# Fitting a helical minibinder to a helicase-associated domain

The site on this target, a helicase-associated domain-containing protein from Ohtaekwangia sp., posed a problem of mixed chemistry. Its helices presented leucines and aromatic rings beside small polar residues and charges, so a binder had to cover nonpolar surface without leaving buried polar groups unpaired.

Target sequence: QLLTKIGLNLSFSFQNVWTEKFQELVTFKKKFGHLQIPTTTTEYRPLHTWAKHQREAYHAGSISKDRYDLLDGIGFNWNPPTGRRKLKK

Starting binder, 93 residues: EEEEEEDEDSEEERRAVRFLKRMMRQLEEFKQEIKREAARSGGGGDEEVREAIKLLRRLAEEFREQFRDFLDEYPDNPELRDLFELFLKIFEN

A model of the two together, with the target as the first chain:
């Protein structure tokens, strides 16, 4: 169907962006041995925010099975200690 | 030498802007194609049209999240901020 085809092409483009960020997370784990991404350095601030958005998608029920499986497969923590500290630096 | 380093960083940032413009254009075209197909099938009664509307909604939400990621990555780019405001005007109204 034409409409479905158009929608899938868009989804593919967004998936490429997602995959690049996922590889950054994998590289982080490879370098540091864990997935506790700091907020105190500008280098990793975007990756920390991206990880937060994946948790939001998971809890909203909107994360795809493939994305869940990839993140879960590297030991991603879906329920970290609360982010109540709005001054997390 | 300095110009070349700025060109590479600027090029990555410009690629992000071009990508977001392209995706926003393609989302708007998808929205318009849904409207055309709905008119051809007598409103929104066609299952293909209803499914496409649901998909458009999900894609717009995904696009908003990716926009947020780019805004965080390039916080000093005013063109990104302007594009995000345009996106909200088009898809949040």
């Amino acid at each position: 169907q034409l409409l479905t085809k158009i929608g899938l092409n868009l989804s593919f483009s967004f998936q490429n962006v997602w995959t690049e960020k996922f590889q950054e997370l994998v590289t982080f784990k490879k370098k540091f041995g864990h997935l506790q991404i700091p907020t105190t350095t500008t280098e990793y601030r975007p990756l920390h925010t991206w990880a937060k958005h994946q948790r939001e998608a998971y809890h909203a029920g909107s994360i795809s099975k493939d994305r869940y499986d990839l993140l879960d497969g590297i030991g991603f923590n879906w329920n970290p200690p609360t982010g109540r500290r709005k001054l997390k630096k | 030498e300095e110009e070349e380093e700025e060109d590479e960083d600027s090029e990555e940032e410009r690629r992000a802007v071009r990508f977001l413009k392209r995706m926003m254009r393609q989302l708007e075209e998808f929205k318009q194609e849904i409207k055309r197909e709905a008119a051809r099938s007598g409103g929104g009664g066609d299952e293909e049209v209803r499914e496409a509307i649901k998909l458009l909604r999900r894609l717009a939400e995904e696009f908003r999240e990716q926009f947020r990621d780019f805004l965080d990555e390039y916080p000093d780019n005013p063109e990104l901020r302007d594009l995000f405001e345009l996106f909200l005007k088009i898809f949040e109204n």

All structures and binding changes here were computational predictions, not experimental observations. Each variant was built on, and compared with, the best design so far, called the reference. Substitutions always refer to the binder.

## Variant 1

With p.Phe30Tyr/p.Leu59Val/p.Phe63Val in place, the target was predicted to be engaged worse than by the reference. Binder Phe30, in helix 1, had covered target Leu3, Ile6, Gly7 and Leu10, while Leu59 and Phe63, in helix 2, had met target Phe14. No reliable pose emerged, but the smaller valines may have left Phe14 poorly covered.

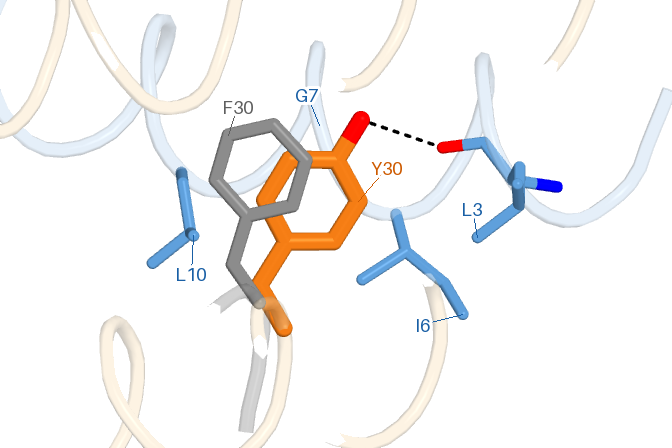
The p.Phe30Tyr substitution (old side chain gray, new orange) is shown with target Leu3, Ile6, Gly7 and Leu10 (blue). Dashes in these pictures mark polar contacts in a single prediction; the discussion ignores those that don't recur across predictions.

## Variant 2

Swapping in p.Glu37Asp/p.Leu55Ala/p.Glu62Asp gave a weaker predicted binder. The original side chains had reached target Leu3, Gly7 and Phe14, respectively, and binder Glu62 had formed a salt bridge with target Arg67. Every replacement was shorter and perhaps fell short, although the placement was too uncertain to tell.

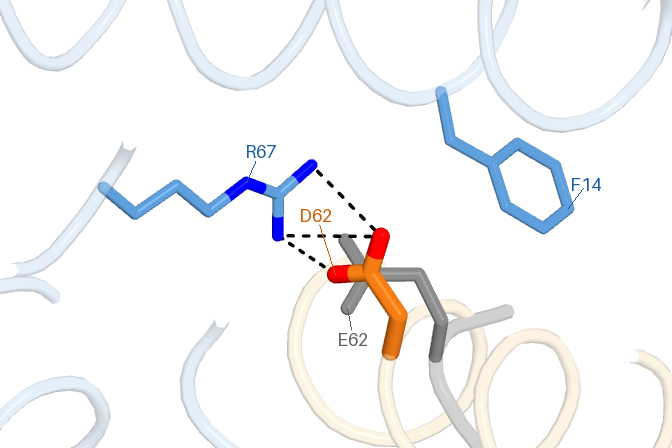
Shown is p.Glu62Asp with target Phe14 and Arg67.

## Variant 3

On its own, p.Phe30Tyr left predicted affinity about as it was. The ring kept its packing partners and gained a hydrogen bond to the backbone of target Leu3, without clear benefit. This pointed to the valines, or the combination, as the trouble in variant 1. The reference stayed.

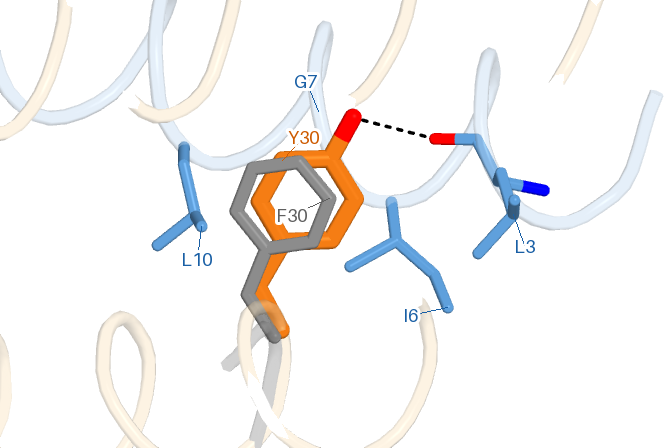
Here p.Phe30Tyr appears with target Leu3, Ile6, Gly7 and Leu10.

## Variant 4

Owing to p.Met23Trp/p.Leu55Met/p.Phe63Trp, the modelled complex weakened. Binder Met23 and Phe63 had both touched target Phe14, and Leu55 had lain against target Gly7. The bulky tryptophans may have crowded Phe14, but no dependable structure was available to confirm it.

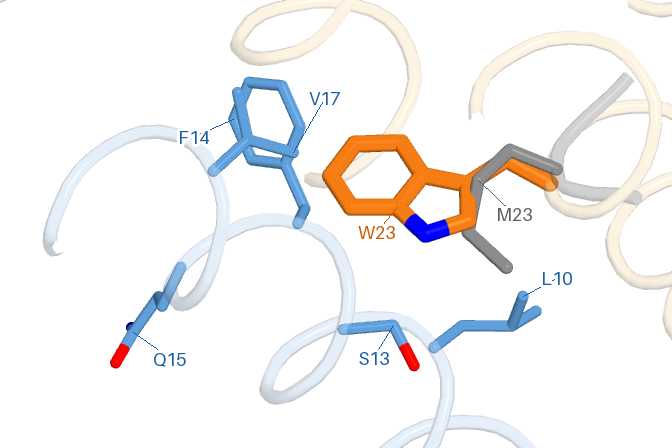
The view shows p.Met23Trp near target Leu10, Ser13, Phe14 and Val17.

## Variant 5

The model indicated that p.Glu73Ile weakened the interface. Binder Glu73, in helix 2, had formed a salt bridge with target Lys21, which isoleucine could not do. With the pose unresolved, losing that pairing was only a plausible cause, and possibly specific to this reference.

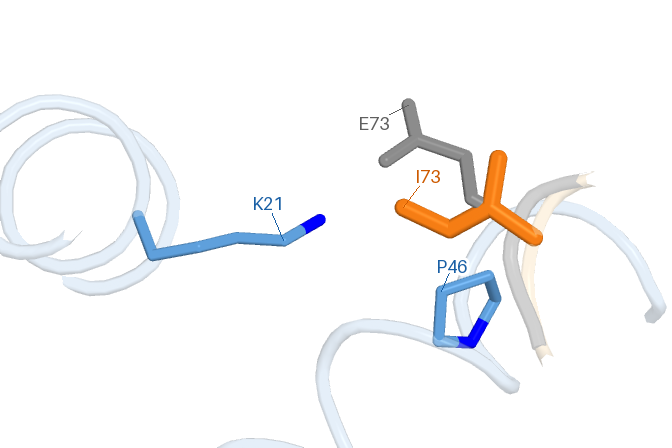
Laid onto the earlier pose, p.Glu73Ile is shown with target Lys21 and Pro46.

## Variant 6

With p.Glu33Leu/p.Leu59Asn/p.Gln66Glu in place, predicted engagement was poorer than the reference's. Binder Glu33 had rested on target Leu2, Leu3 and Ile6, and Leu59 on target Leu10, Ser11 and Phe14. Binder Gln66 had hydrogen-bonded to the Phe14 backbone, a bond that charged glutamate could not donate. No trustworthy pose resulted, and no single substitution could be blamed.

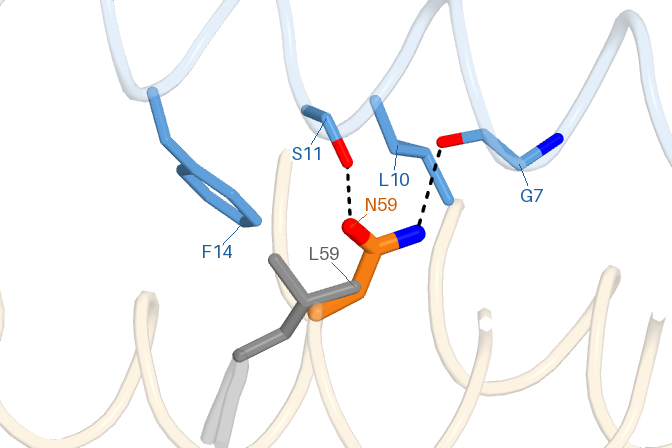
Shown is p.Leu59Asn with target Gly7, Leu10, Ser11 and Phe14.

## Variant 7

Swapping in p.Glu37Ile left the design predicted to bind much like the reference. Isoleucine lay against target Leu3 as glutamate had, and neighbouring binder Ile34 joined in. Extra hydrophobic character here apparently added little, and it was not kept.

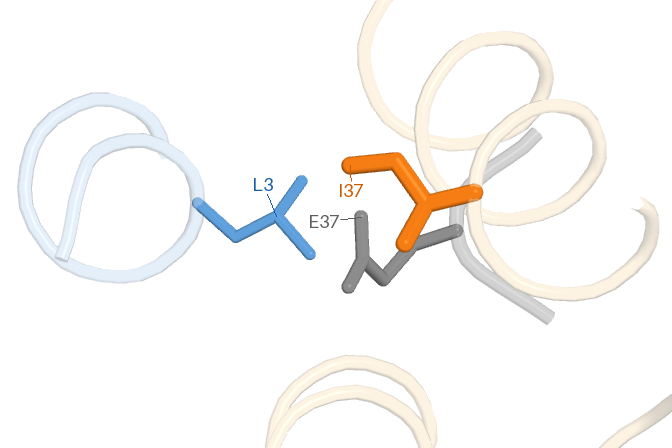
Here p.Glu37Ile appears beside target Leu3.

## Variant 8

The set p.Glu33Tyr/p.Glu37Met/p.Glu48Asp lowered predicted affinity. All the original glutamates had touched target Leu3, and binder Glu48 had also reached target Gln1. Added bulk at 33 or shorter reach at 48 might have disturbed this end of the site, but the model could not place the variant with confidence.

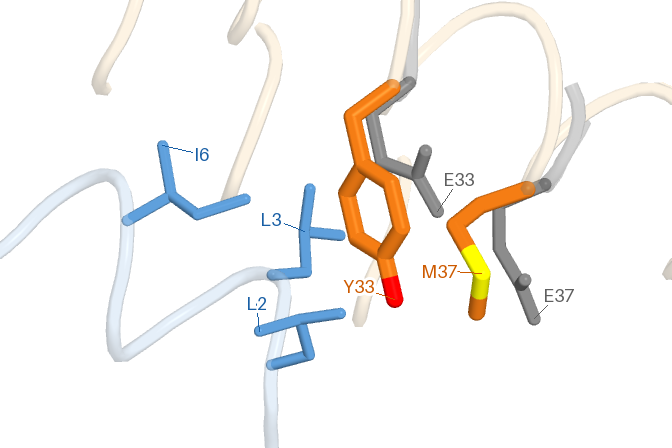
The view shows p.Glu33Tyr and p.Glu37Met with target Leu2, Leu3 and Ile6.

## Variant 9

Owing to p.Asp69Tyr, the modelled complex strengthened. In helix 2, aspartate had hydrogen-bonded to target His53. Tyrosine instead lay against target Thr49, Trp50 and His53 and hydrogen-bonded to the backbone of target Pro46, suggesting that this patch suited a broad ring with a polar tip.

Nearby, binder Asp72 gained a salt bridge with target Lys52 and binder Glu73 a hydrogen bond to Thr49, while binder Gln66 lost its backbone bond to target Phe14. This variant became the reference.

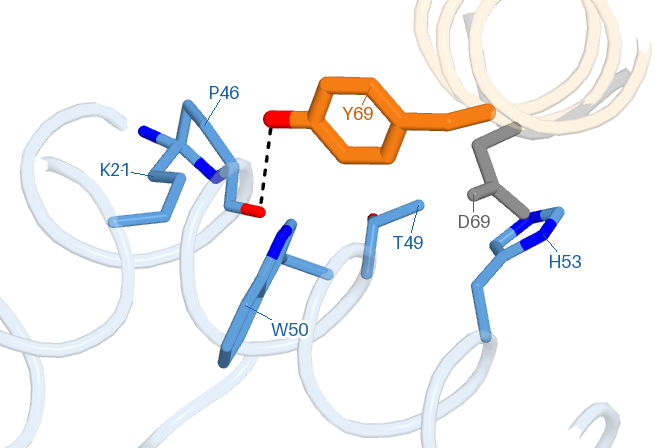
With the old binder laid onto the new pose, p.Asp69Tyr is shown with target Pro46, Thr49, Trp50 and His53.

## Variant 10

According to the model, p.Arg68Val greatly weakened the interface. Binder Arg68 had leaned on target His53 and formed a salt bridge with target Glu56. Valine lacked both the reach and the charge, a likely explanation, although its pose remained uncertain.

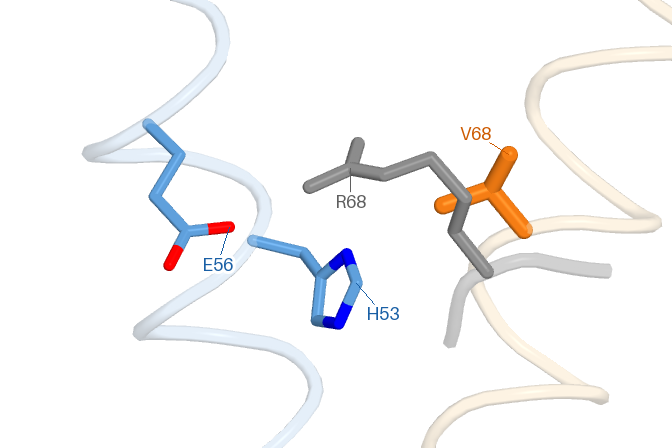
Shown is p.Arg68Val with target His53 and Glu56.

## Variant 11

With p.Gln26Tyr/p.Glu37Phe/p.Arg68His in place, the target was predicted to be engaged far worse than by the reference. Rings replaced side chains that had touched target Leu10, Leu3 and His53, respectively, and no credible pose emerged. Short, mostly neutral histidine was a poor partner for target Glu56, echoing variant 10, but the other substitutions could have contributed.

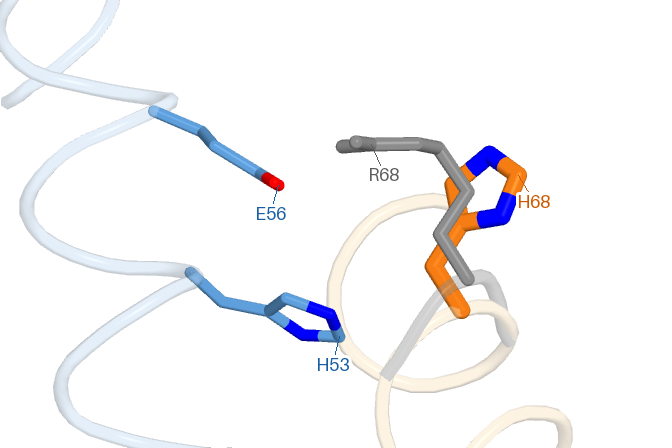
Here p.Arg68His appears with target His53 and Glu56.

## Variant 12

Swapping in p.Asp72Ile produced a much weaker predicted binder. Binder Asp72 had formed a salt bridge with target Lys52 and a hydrogen bond to target His53. Isoleucine could supply neither, which probably mattered, though its position could not be established.

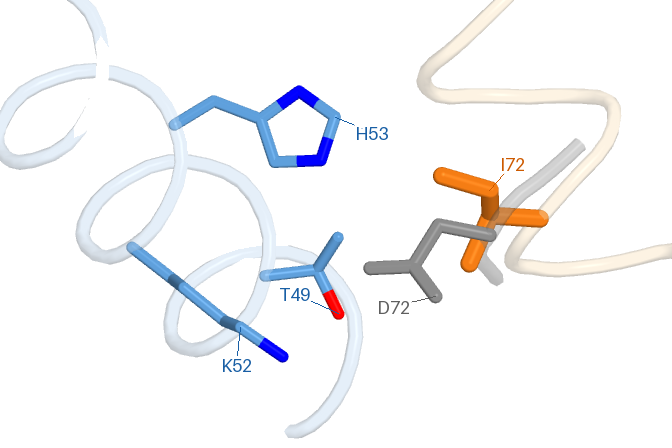
The view shows p.Asp72Ile with target Thr49, Lys52 and His53.

## Variant 13

The set p.Gln26Ile/p.Phe30Trp/p.Glu62Ile sharply reduced predicted affinity. Binder Gln26 and Phe30 had shared target Leu10, and binder Glu62 had paired with target Arg67. An oversized ring or the missing charge could have been responsible, and the uncertain structure did not distinguish them.

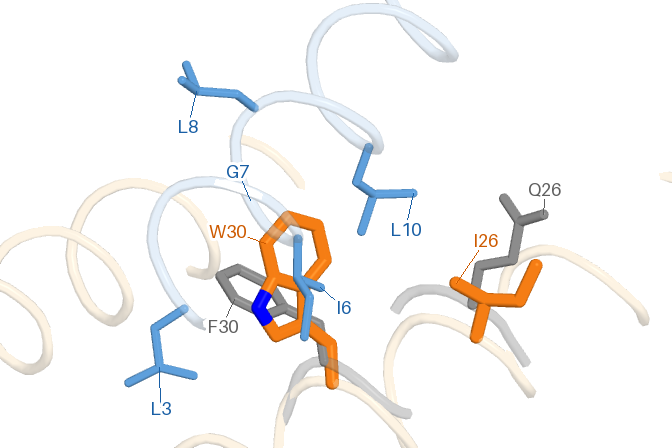
Laid onto the earlier pose, p.Phe30Trp and p.Gln26Ile are shown with target Leu3, Ile6, Gly7 and Leu10.

## Variant 14

Owing to p.Tyr69Val, the computed complex weakened. No firm pose was obtained, but valine had neither a ring to spread over target Thr49, Trp50 and His53 nor a hydroxyl for the target Pro46 backbone. Tyrosine's advantage over aspartate therefore seemed to involve more than removing a charge.

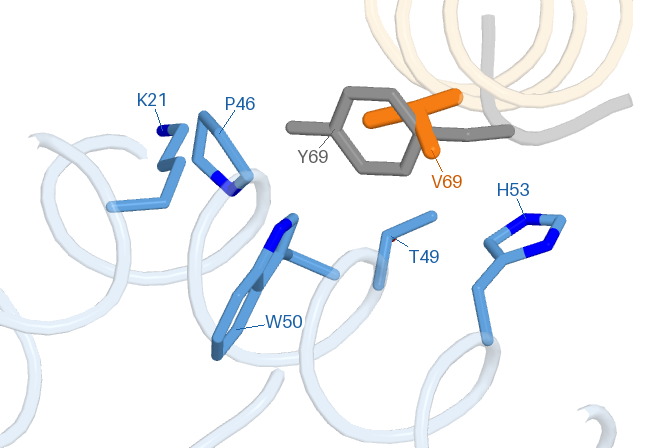
Shown is p.Tyr69Val with target Pro46, Thr49, Trp50 and His53.

## Variant 15

The model indicated that p.Glu62Tyr severely weakened the interface. Binder Glu62 had combined packing on target Phe14 with a salt bridge to target Arg67. The new pose was unreliable, but together with the aspartate and isoleucine variants, which carried other substitutions, this suggested a need for both length and negative charge.

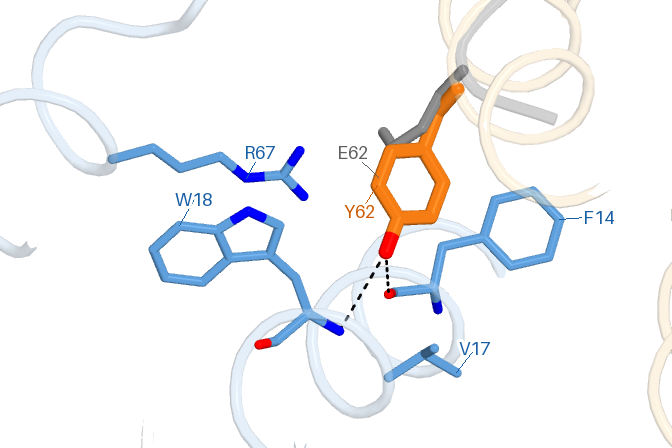
Here p.Glu62Tyr appears with target Phe14, Val17, Trp18 and Arg67.

## Variant 16

With p.Ala52Lys in place, predicted engagement was about as good as the reference's. Alanine had sat against target Leu3, whereas lysine only grazed target Thr4. Modest packing gains elsewhere, around target Ser13 and Phe14, brought no net advantage, and alanine was retained.

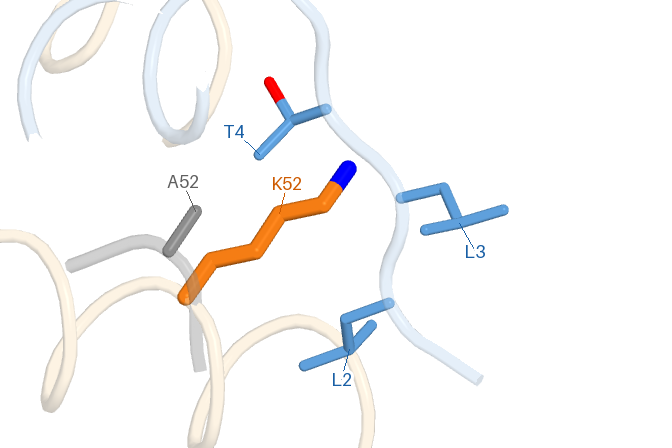
The view shows p.Ala52Lys with target Leu2, Leu3 and Thr4.

## Variant 17

Swapping in p.Leu59Asn gave a much stronger predicted binder. Leucine had simply packed against target Leu10, Ser11 and Phe14. Asparagine kept the Leu10 and Phe14 contacts while hydrogen-bonding to the Ser11 side chain and the backbone of target Gly7 and Ser11. Its amide apparently satisfied polar groups that leucine could not. Binder Leu55 also gained packing on target Thr4 and Leu8.

This became the reference. The same substitution had been in variant 6, where its companions, or the absence of binder Tyr69, may have masked its value.

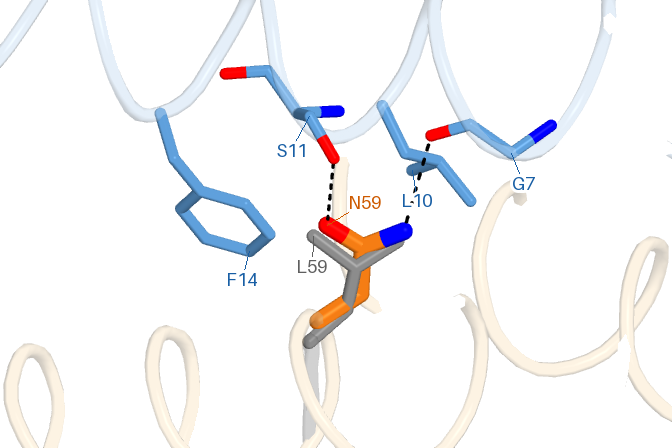
Shown is p.Leu59Asn with target Gly7, Leu10, Ser11 and Phe14.

## Variant 18

The set p.Glu12Gln/p.Glu61Lys/p.Glu73Leu improved predicted affinity and was kept. Binder positions 12 and 61, previously without steady contacts, now just brushed target Pro46 and Ser62, respectively. Binder Glu73 had formed a salt bridge with target Arg45 and a hydrogen bond to target Thr49. Leucine gave these up, packed on Arg45 and Pro46, and hydrogen-bonded to Arg45 through its own backbone.

Either this packing or the binder's reduced negative charge might have helped, and no substitution was isolated. Unlike isoleucine in variant 5, leucine replaced a glutamate that no longer paired with target Lys21.

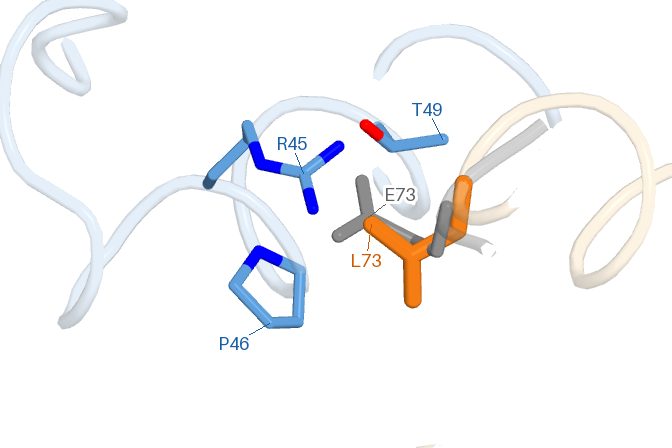
Here p.Glu73Leu appears with target Arg45, Pro46 and Thr49.

## What the predictions favored

The best design carried p.Glu12Gln/p.Leu59Asn/p.Glu61Lys/p.Asp69Tyr/p.Glu73Leu. It had a confidently modelled interface and was predicted to bind far better than the starting design.

Final sequence: EEEEEEDEDSEQERRAVRFLKRMMRQLEEFKQEIKREAARSGGGGDEEVREAIKLLRRNAKEFREQFRYFLDLYPDNPELRDLFELFLKIFEN

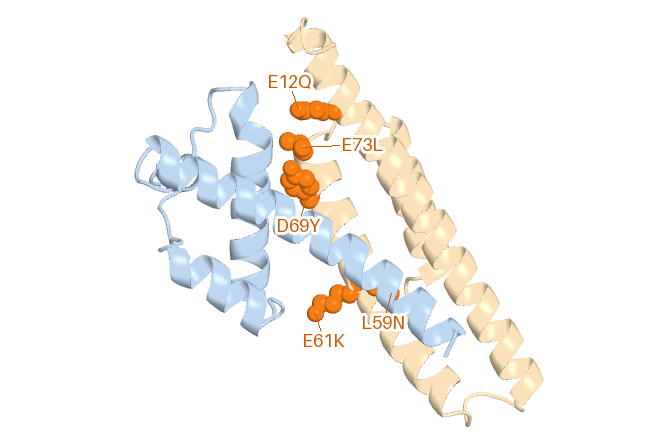
The final complex is shown with the target pale blue, the binder pale orange and the substituted side chains as orange spheres.

The predictions favored nonpolar cover along the target's first helix, supplied by binder Phe30 (tyrosine served about equally), Leu55, Met23 and Phe63. Within that packing, they favored a small amide at binder position 59, facing target Gly7 and Ser11. At position 69 they favored tyrosine, spanning target Thr49 and Trp50 and bonding to the Pro46 backbone.

Charges were best kept at binder Glu62, opposite target Arg67, and Asp72, opposite target Lys52. Binder Arg68 also resisted replacement, although it was not among the final contacts. Leucine at 73 was supported only in combination.

The predictions argued against trading these charges for hydrophobic side chains or shrinking Tyr69. Less certainly, because the substitutions came in groups, they also disfavored shortening several contact residues at once or crowding the target's first helix with tryptophans.